# Nanobody mutations against an HTH luxR-type domain

The target was an HTH luxR-type domain-containing protein from Sphingobacteriaceae.

Target sequence: MPTLTKFEKLLIKKLKEGKTQREISEDFFTEGIKPHSLSSVEKHLTTLRAKFGAKTMFHLGVMVARNKAV

Starting nanobody, numbered sequentially along the chain: QVQLVESGGSLVQPGGSLRLSCAASGRTSIIQTVGWFRQAPGKEREFVAAIITSDGTTNYADSAKGRFTLSRDNTKNTVYLQMNSLKPDDTAVYYCAAAEVIIDGRNERLYDYWGQGTQVTVSS

Predicted structure:
């Protein structure tokens, strides 16, 4: 299990809610969470995939869904 | 974990000044935003000001702009709220709060740690 920052945990929460990258960006902006740009969200999702060793967003989704700690 | 302790609350006359301190201890390296909130009797807690620890960016509530200044001493893990031109409407318990994410500071639900508060009373 990789070590996750609070920001990464919030990102995973939005992914579990079925949000698109654009929707996550908009939600973070509305909620006052930074960073919130679409490019920043994409960059952090790439980092998150690397932390889990996931090759695709679907693969990340499967790994996250099986991990109750997130 | 993180503990926050406020100090400096006092009784002052209208037009007076007061400096509040928020000292952080514990795992202070995880703190990314420090905010101040206040709650007057019978009212909901409201945002006053916030500072982002990495770059010093500050945000203020409209009621605080021009009168209050937020600053930080990283060597002491302490945030200061300088309050000038105090008015009776500023009477409240002032709370320090800290978050593990960078936020603009206005949403109290995003804060992970809270102090116990310090009383500020502005009365003639």
């Amino acid at each position: 299990m990789p070590t996750l920052t609070k920001f990464e945990k919030l990102l995973i929460k939005k992914l579990k809610e079925g949000k698109t990258q654009r929707e996550i960006s908009e939600d973070f902006f509305t909620e006052g969470i930074k960073p919130h740009s679409l490019s920043s969200v994409e960059k952090h999702l790439t980092t998150l995939r690397a932390k889990f060793g996931a090759k695709t967003m679907f693969h990340l989704g499967v790994m996250v869904a099986r991990n109750k700690a997130v | 974990q993180v503990q926050l302790v406020e100090s400096g609350g006092s009784l002052v006359q209208p037009g007076g000044s007061l400096r509040l301190s928020c000292a952080a201890s514990g795992r202070t390296s995880i703190i990314q935003t420090v905010g101040w909130f206040r709650q007057a009797p019978g009212k909901e807690r409201e945002f006053v000001a916030a500072i982002i620890t990495s770059d010093g960016t500050t945000n203020y509530a409209d009621s605080a702009k021009g009168r209050f200044t937020l600053s930080r001493d990283n060597t002491k893990n302490t945030v200061y709220l300088q309050m000038n031109s105090l008015k009776p409407d500023d009477t409240a318990v002032y709370y320090c709060a800290a978050a593990e994410v960078i936020i603009d500071g206005r949403n109290e639900r995003l804060y992970d740690y809270w102090g116990q508060g310090t009383q500020v009373t502005v009365s003639s």

All structures and outcomes were computed, and none was measured by experiment.

## I103Y+D104N+D112S

According to the structural model, I103Y+D104N+D112S decreased binding to the target. All three mutations lay in the binder's CDR3 loop, where they added an aromatic ring and removed two negative charges. Neither the starting nanobody nor the mutant could be placed reliably on the target, so contacts could not explain the decline. The starting sequence remained the working design.

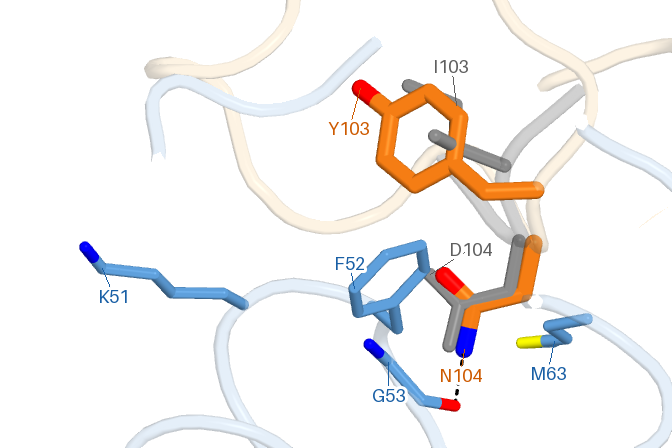
I103Y and D104N near target K51, F52, G53 and M63, with the old binder laid onto the new pose (old side chains gray, new ones orange, target residues blue). Dashes in these pictures mark polar contacts in a single prediction; a bond that most other predictions lack is treated as absent in the text.

## I103L

With the starting nanobody as the baseline, I103L raised predicted affinity. A credible binding pose appeared, with the binder's L103 resting against I33 in a target loop. Leucine and isoleucine are equally large and both hydrophobic, but leucine branches farther from the backbone, which may have helped CDR3 settle against this loop. I103L entered the working design.

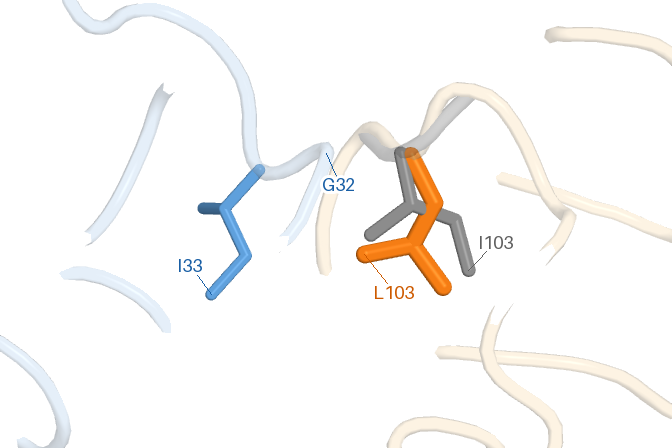
I103L beside target G32 and I33.

## I102T+N107Y+L110R

The computed outcome of I102T+N107Y+L110R was a much less stable complex, with no dependable pose. In the working design, the binder's I102 had lain against target K34 and shared a backbone hydrogen bond with it. Binder N107 had only grazed target E31, while L110 had covered E31 and I33. Replacing two hydrophobic side chains with polar or charged ones plausibly undermined that packing, but no single mutation could be blamed. All three were dropped.

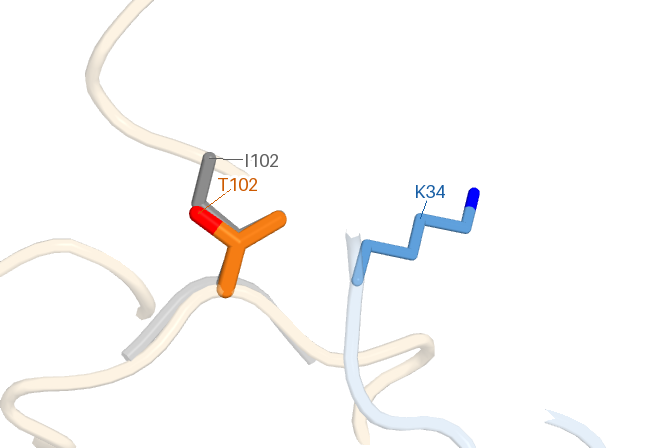
I102T near target K34, with the mutant laid onto the earlier design's pose.

## D112P

In the D112P mutant, the predicted bond with the target was far weaker than in the working design. The binder's D112, late in CDR3, had formed a salt bridge with K6 on a target helix. Proline cannot supply that negative charge and also restricts the backbone. Either effect could explain why the mutant had no well-defined pose. D112 was kept.

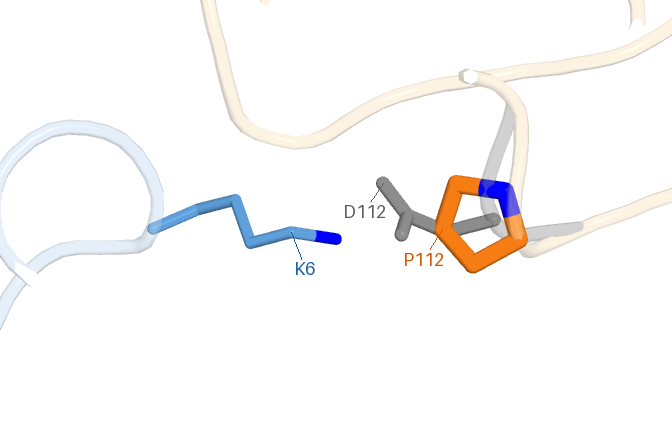
D112P near target K6, with the mutant laid onto the earlier design's pose.

## V101N+D104Q

V101N+D104Q tended to worsen modelled binding sharply, leaving the nanobody's placement uncertain. Binder V101 had nestled against target K6 and F7, while binder D104 had touched target G32 and hydrogen-bonded to it backbone to backbone. Asparagine is a poor partner for a phenyl ring and the hydrocarbon stem of a lysine, so V101N was a reasonable suspect, though D104Q may have contributed. Neither was retained.

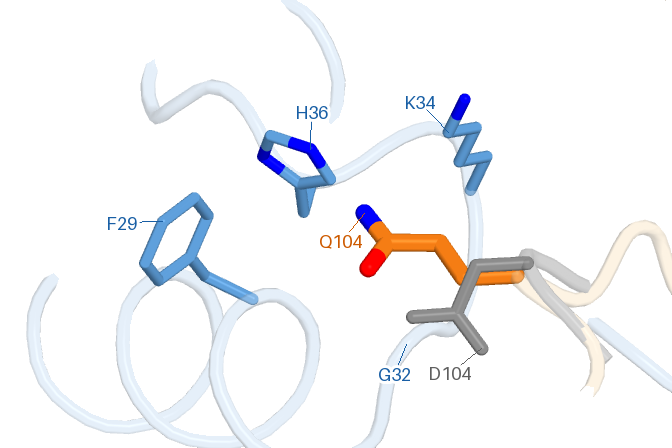
D104Q near target F29, G32, K34 and H36, with the mutant laid onto the earlier design's pose.

## V101E+L110R

According to the structural model, V101E+L110R greatly decreased binding. It put charges at two hydrophobic contacts: binder V101 against target K6 and F7, and binder L110 against target E31 and I33. On paper, the new glutamate could have paired with K6 and the arginine with E31, yet no convincing pose emerged. Nonpolar packing may have mattered more here than complementary charge. The working design stayed as it was.

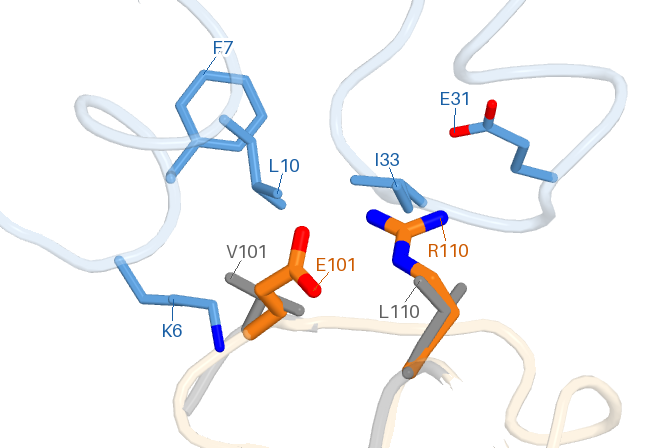
V101E and L110R near target K6, F7, L10, E31 and I33, with the mutant laid onto the earlier design's pose.

## I102E

Relative to the working design, I102E kept predicted affinity near baseline. Like the isoleucine before it, the binder's E102 lay against target K34 and made a backbone hydrogen bond with it, and no salt bridge appeared. The contact seemed to rest largely on the main chain, which would explain how such a different side chain was tolerated. With no clear gain, I102 stayed.

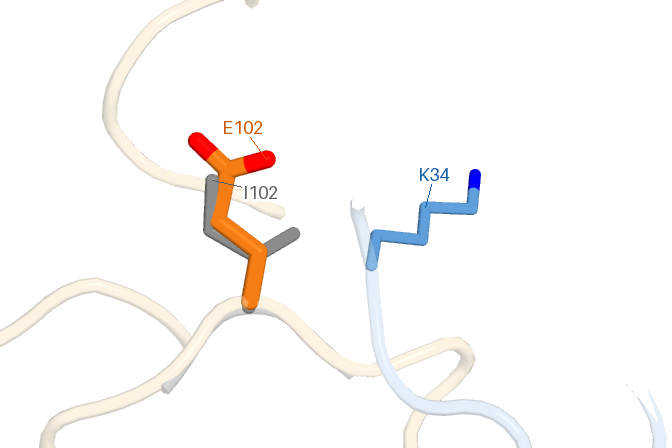
I102E beside target K34.

## L110F+Y111L

The predicted outcome of L110F+Y111L was a more stable complex. The binder's F110 kept leucine's contacts with target E31 and I33 and also reached L10, suggesting that the larger ring covered more of the nonpolar surface between helix and loop. Binder position 111 had no consistent target contact as either residue. Binder R109 came close to target K13, a potentially repulsive pairing that did not cancel the gain. Both mutations joined the working design.

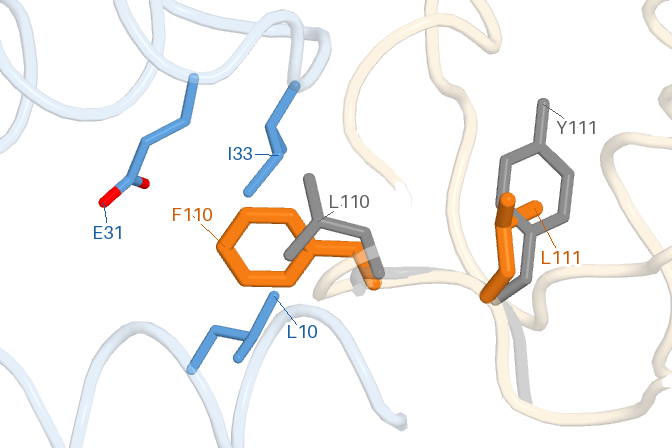
L110F and Y111L, with target L10, E31 and I33.

## F110L

In the F110L mutant, the modelled bond with the target was weaker than in the working design. This reversal left the binder's L111 in place and so isolated the phenylalanine's contribution. Leucine still touched target E31 and I33 but no longer reached L10. Binder V101 picked up a contact with L10, and binder R109 was no longer close to target K13, but these changes evidently did not compensate. F110 was kept.

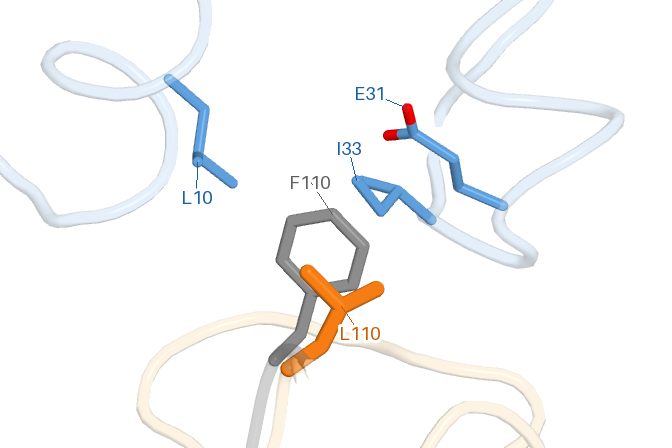
F110L beside target L10, E31 and I33.

## L103Y

L103Y tended to worsen predicted binding severely. The binder's L103 had sat against target I33, whereas the tyrosine mutant could not be positioned with any certainty. A long, rigid side chain ending in a hydroxyl may have been a poor match for this nonpolar contact, although without a trustworthy pose no particular clash could be identified. The working design kept L103.

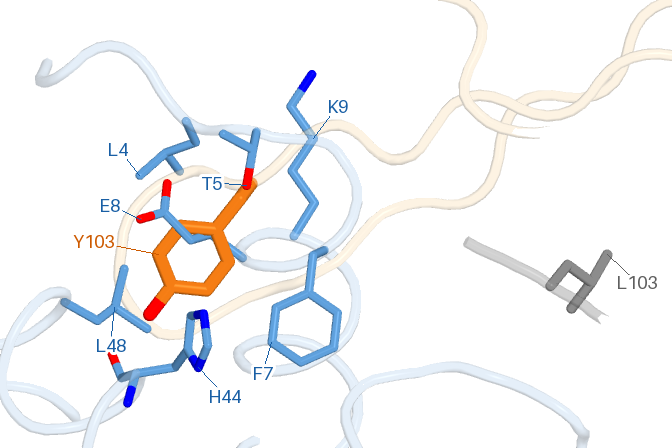
L103Y near target L4, T5, F7, E8, K9, H44 and L48, with the mutant laid onto the earlier design's pose.

## N107H+D112E

According to the structural model, N107H+D112E greatly decreased binding, and the pose became unreliable. In the working design, binder N107 had hydrogen-bonded to the backbone of target E31, and binder D112 had paired with target K6. Glutamate preserved the charge but lengthened the side chain, while histidine changed the shape of the hydrogen-bonding group. Both contacts may have required precise geometry, but the effects could not be separated. Neither mutation was adopted.

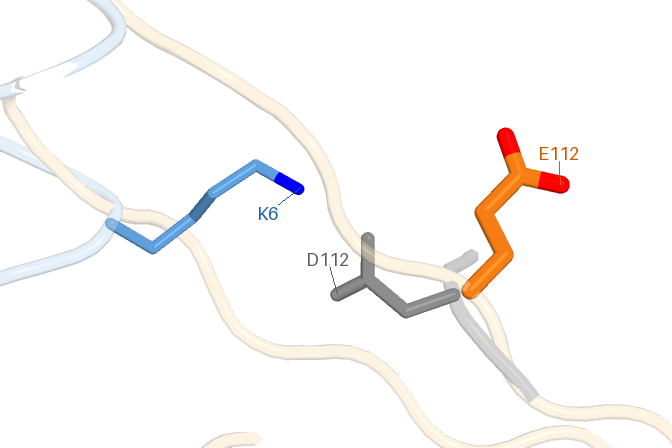
D112E near target K6, with the mutant laid onto the earlier design's pose.

## L103I+F110L

With the working design as the baseline, L103I+F110L lowered predicted affinity. The binder's I103 touched target G32 as well as I33, so isoleucine was compatible with a defined pose in this background. However, binder L110 kept only I33, giving up target L10 and E31, and binder D104 no longer rested on G32. F110L had already been unfavorable alone, so the cost of L103I was unclear. Both reversals were rejected.

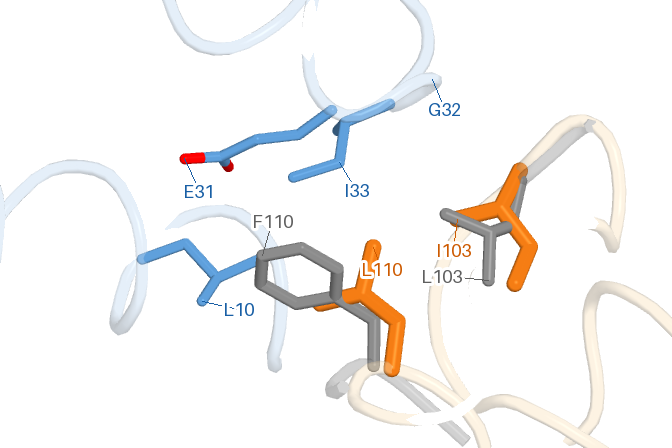
F110L and L103I beside target L10, E31, G32 and I33.

## I102N+L103F+R109H

The computed outcome of I102N+L103F+R109H was a strongly destabilized complex, although a pose survived. Binder N102 preserved the backbone hydrogen bond and packing with target K34, and binder F103 still met target I33. The clearest change was at binder position 109: arginine had formed a salt bridge with target E31 despite lying near K13, whereas histidine only brushed K13. Binder D104 also lost its packing against target G32. The missing salt bridge was a plausible cause, but R109H was not tested alone. The mutant was discarded.

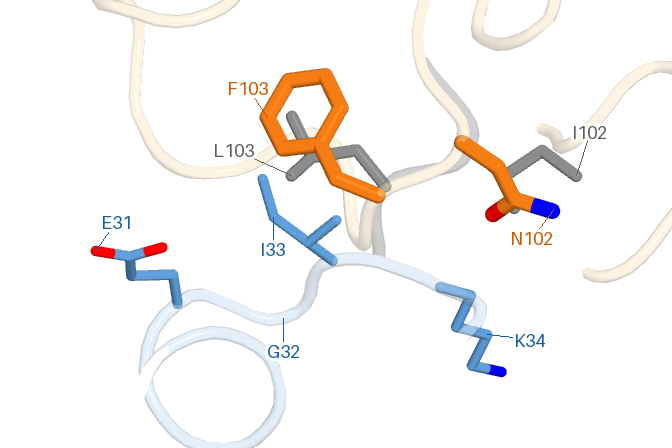
I102N and L103F beside target E31, G32, I33 and K34.

## I52T+D104T

In the I52T+D104T mutant, the predicted bond with the target was stronger than in the working design. The binder's T104 kept the backbone-to-backbone hydrogen bond with target G32 and added another to that glycine's backbone, probably through its hydroxyl. Its packing shifted from G32 to target K34. A short hydrogen-bond donor seemed well suited to this exposed stretch of main chain. Binder position 52, in CDR2, made no persistent target contact before or after, so D104T was the likelier contributor, though it was not isolated. Both were carried forward.

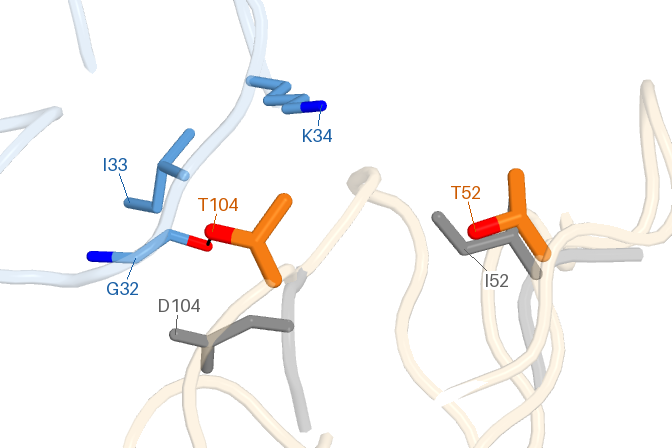
D104T and I52T, with target G32, I33 and K34.

## T53L+T57S+R106P

T53L+T57S+R106P tended to improve modelled binding. Binder positions 53 and 57 lay in CDR2 and position 106 in CDR3, and none touched the target consistently before or after mutation. Direct contacts therefore did not explain the gain. Proline might have stiffened CDR3 in a useful shape, but that was conjecture. All three became part of the working design.

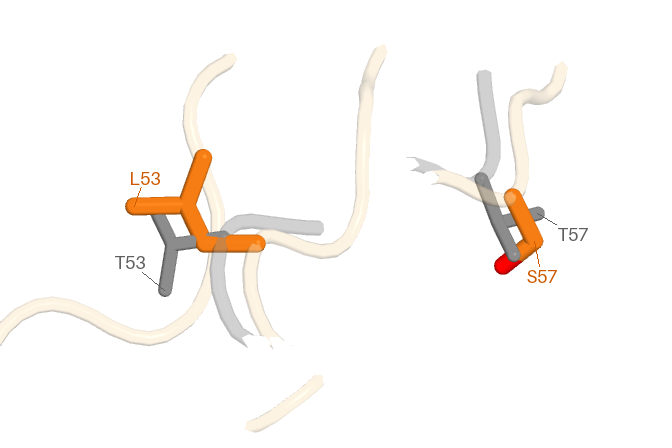
T53L and T57S, with no target residue close enough to be drawn.

## T104Y+F110G

According to the structural model, T104Y+F110G greatly decreased binding and left no credible pose. Binder T104 had hydrogen-bonded to the backbone of target G32 and leaned on K34, while binder F110 had spanned target L10, E31 and I33. Glycine removed that ring entirely, and tyrosine put a bulky group where a compact one had fitted. The earlier cost of F110L made F110G a likely contributor, but the share due to T104Y was unknown. Neither was kept.

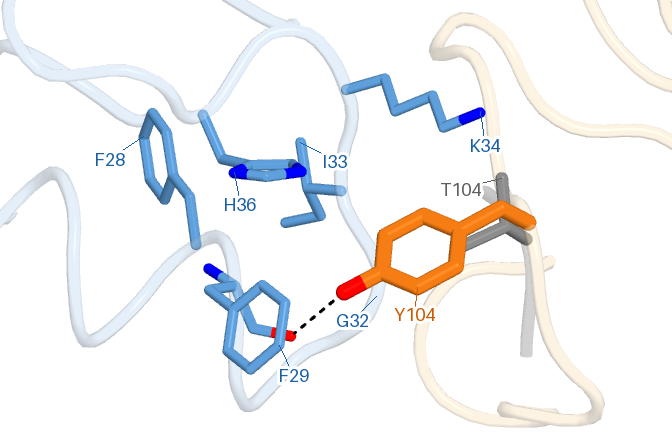
T104Y with target F28, F29, G32, I33, K34 and H36.

## D112Y

Against the working design, D112Y sharply lowered predicted affinity. Tyrosine could not replace the salt bridge between binder D112 and target K6, and the nanobody again lacked a settled pose. Because proline and tyrosine are very different yet each was damaging alone, loss of the aspartate itself was the simplest explanation. D112 was retained.

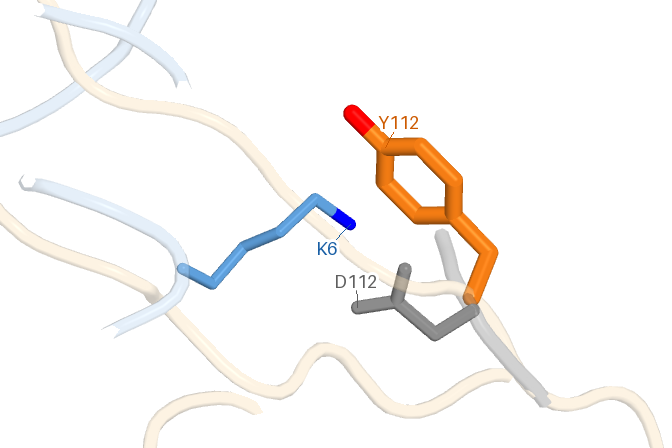
D112Y near target K6, with the mutant laid onto the earlier design's pose.

## The final design and what the target favored

The best design carried I52T+T53L+T57S+I103L+D104T+R106P+L110F+Y111L. It was predicted to bind far better than the starting nanobody, although confidence in its interface was only moderate.

Final sequence: QVQLVESGGSLVQPGGSLRLSCAASGRTSIIQTVGWFRQAPGKEREFVAAITLSDGSTNYADSAKGRFTLSRDNTKNTVYLQMNSLKPDDTAVYYCAAAEVILTGPNERFLDYWGQGTQVTVSS

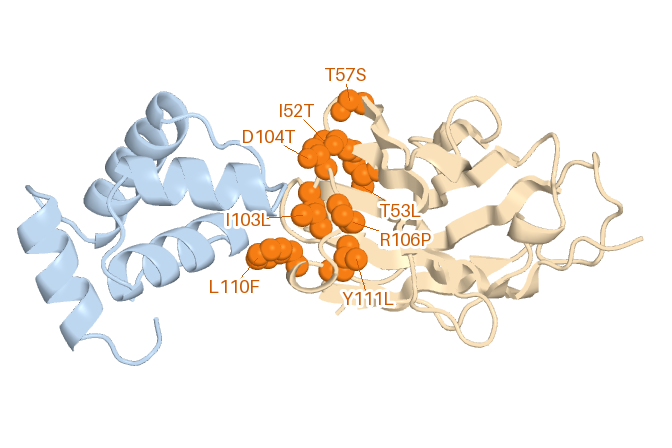
The whole final complex, with the target pale blue, the binder pale orange and side chains that differ from the start shown as orange spheres.

CDR3 carried the modelled interface, engaging the target's helical residues K6, F7, L10 and E31 and its loop from G32 to K34. For nonpolar packing, the predictions favored phenylalanine at binder position 110, spanning target L10, E31 and I33, and valine at 101, against target K6 and F7. They also favored leucine at 103, which rested on target G32 in the final model after touching I33 earlier.

Along the target loop, the predictions favored hydrogen bonds to the backbone. Binder position 102 bonded to K34 through its main chain and accepted glutamate about as well as isoleucine, while the small, hydroxyl-bearing T104 bonded to G32. Salt bridges completed the interface, joining binder D112 to target K6 and binder R109 to target E31. Binder E100 also lay against K6 but was never varied.

The clearest changes to avoid, each unfavorable alone in the predictions, were shrinking binder F110 to leucine, placing tyrosine at 103, and replacing D112 with proline or tyrosine. Polar or charged residues at 101, arginine at 110, tyrosine or glutamine at 104, substitutions at 107, histidine at 109 and glutamate at 112 also fared poorly, but only in combinations, so the evidence against each was weaker.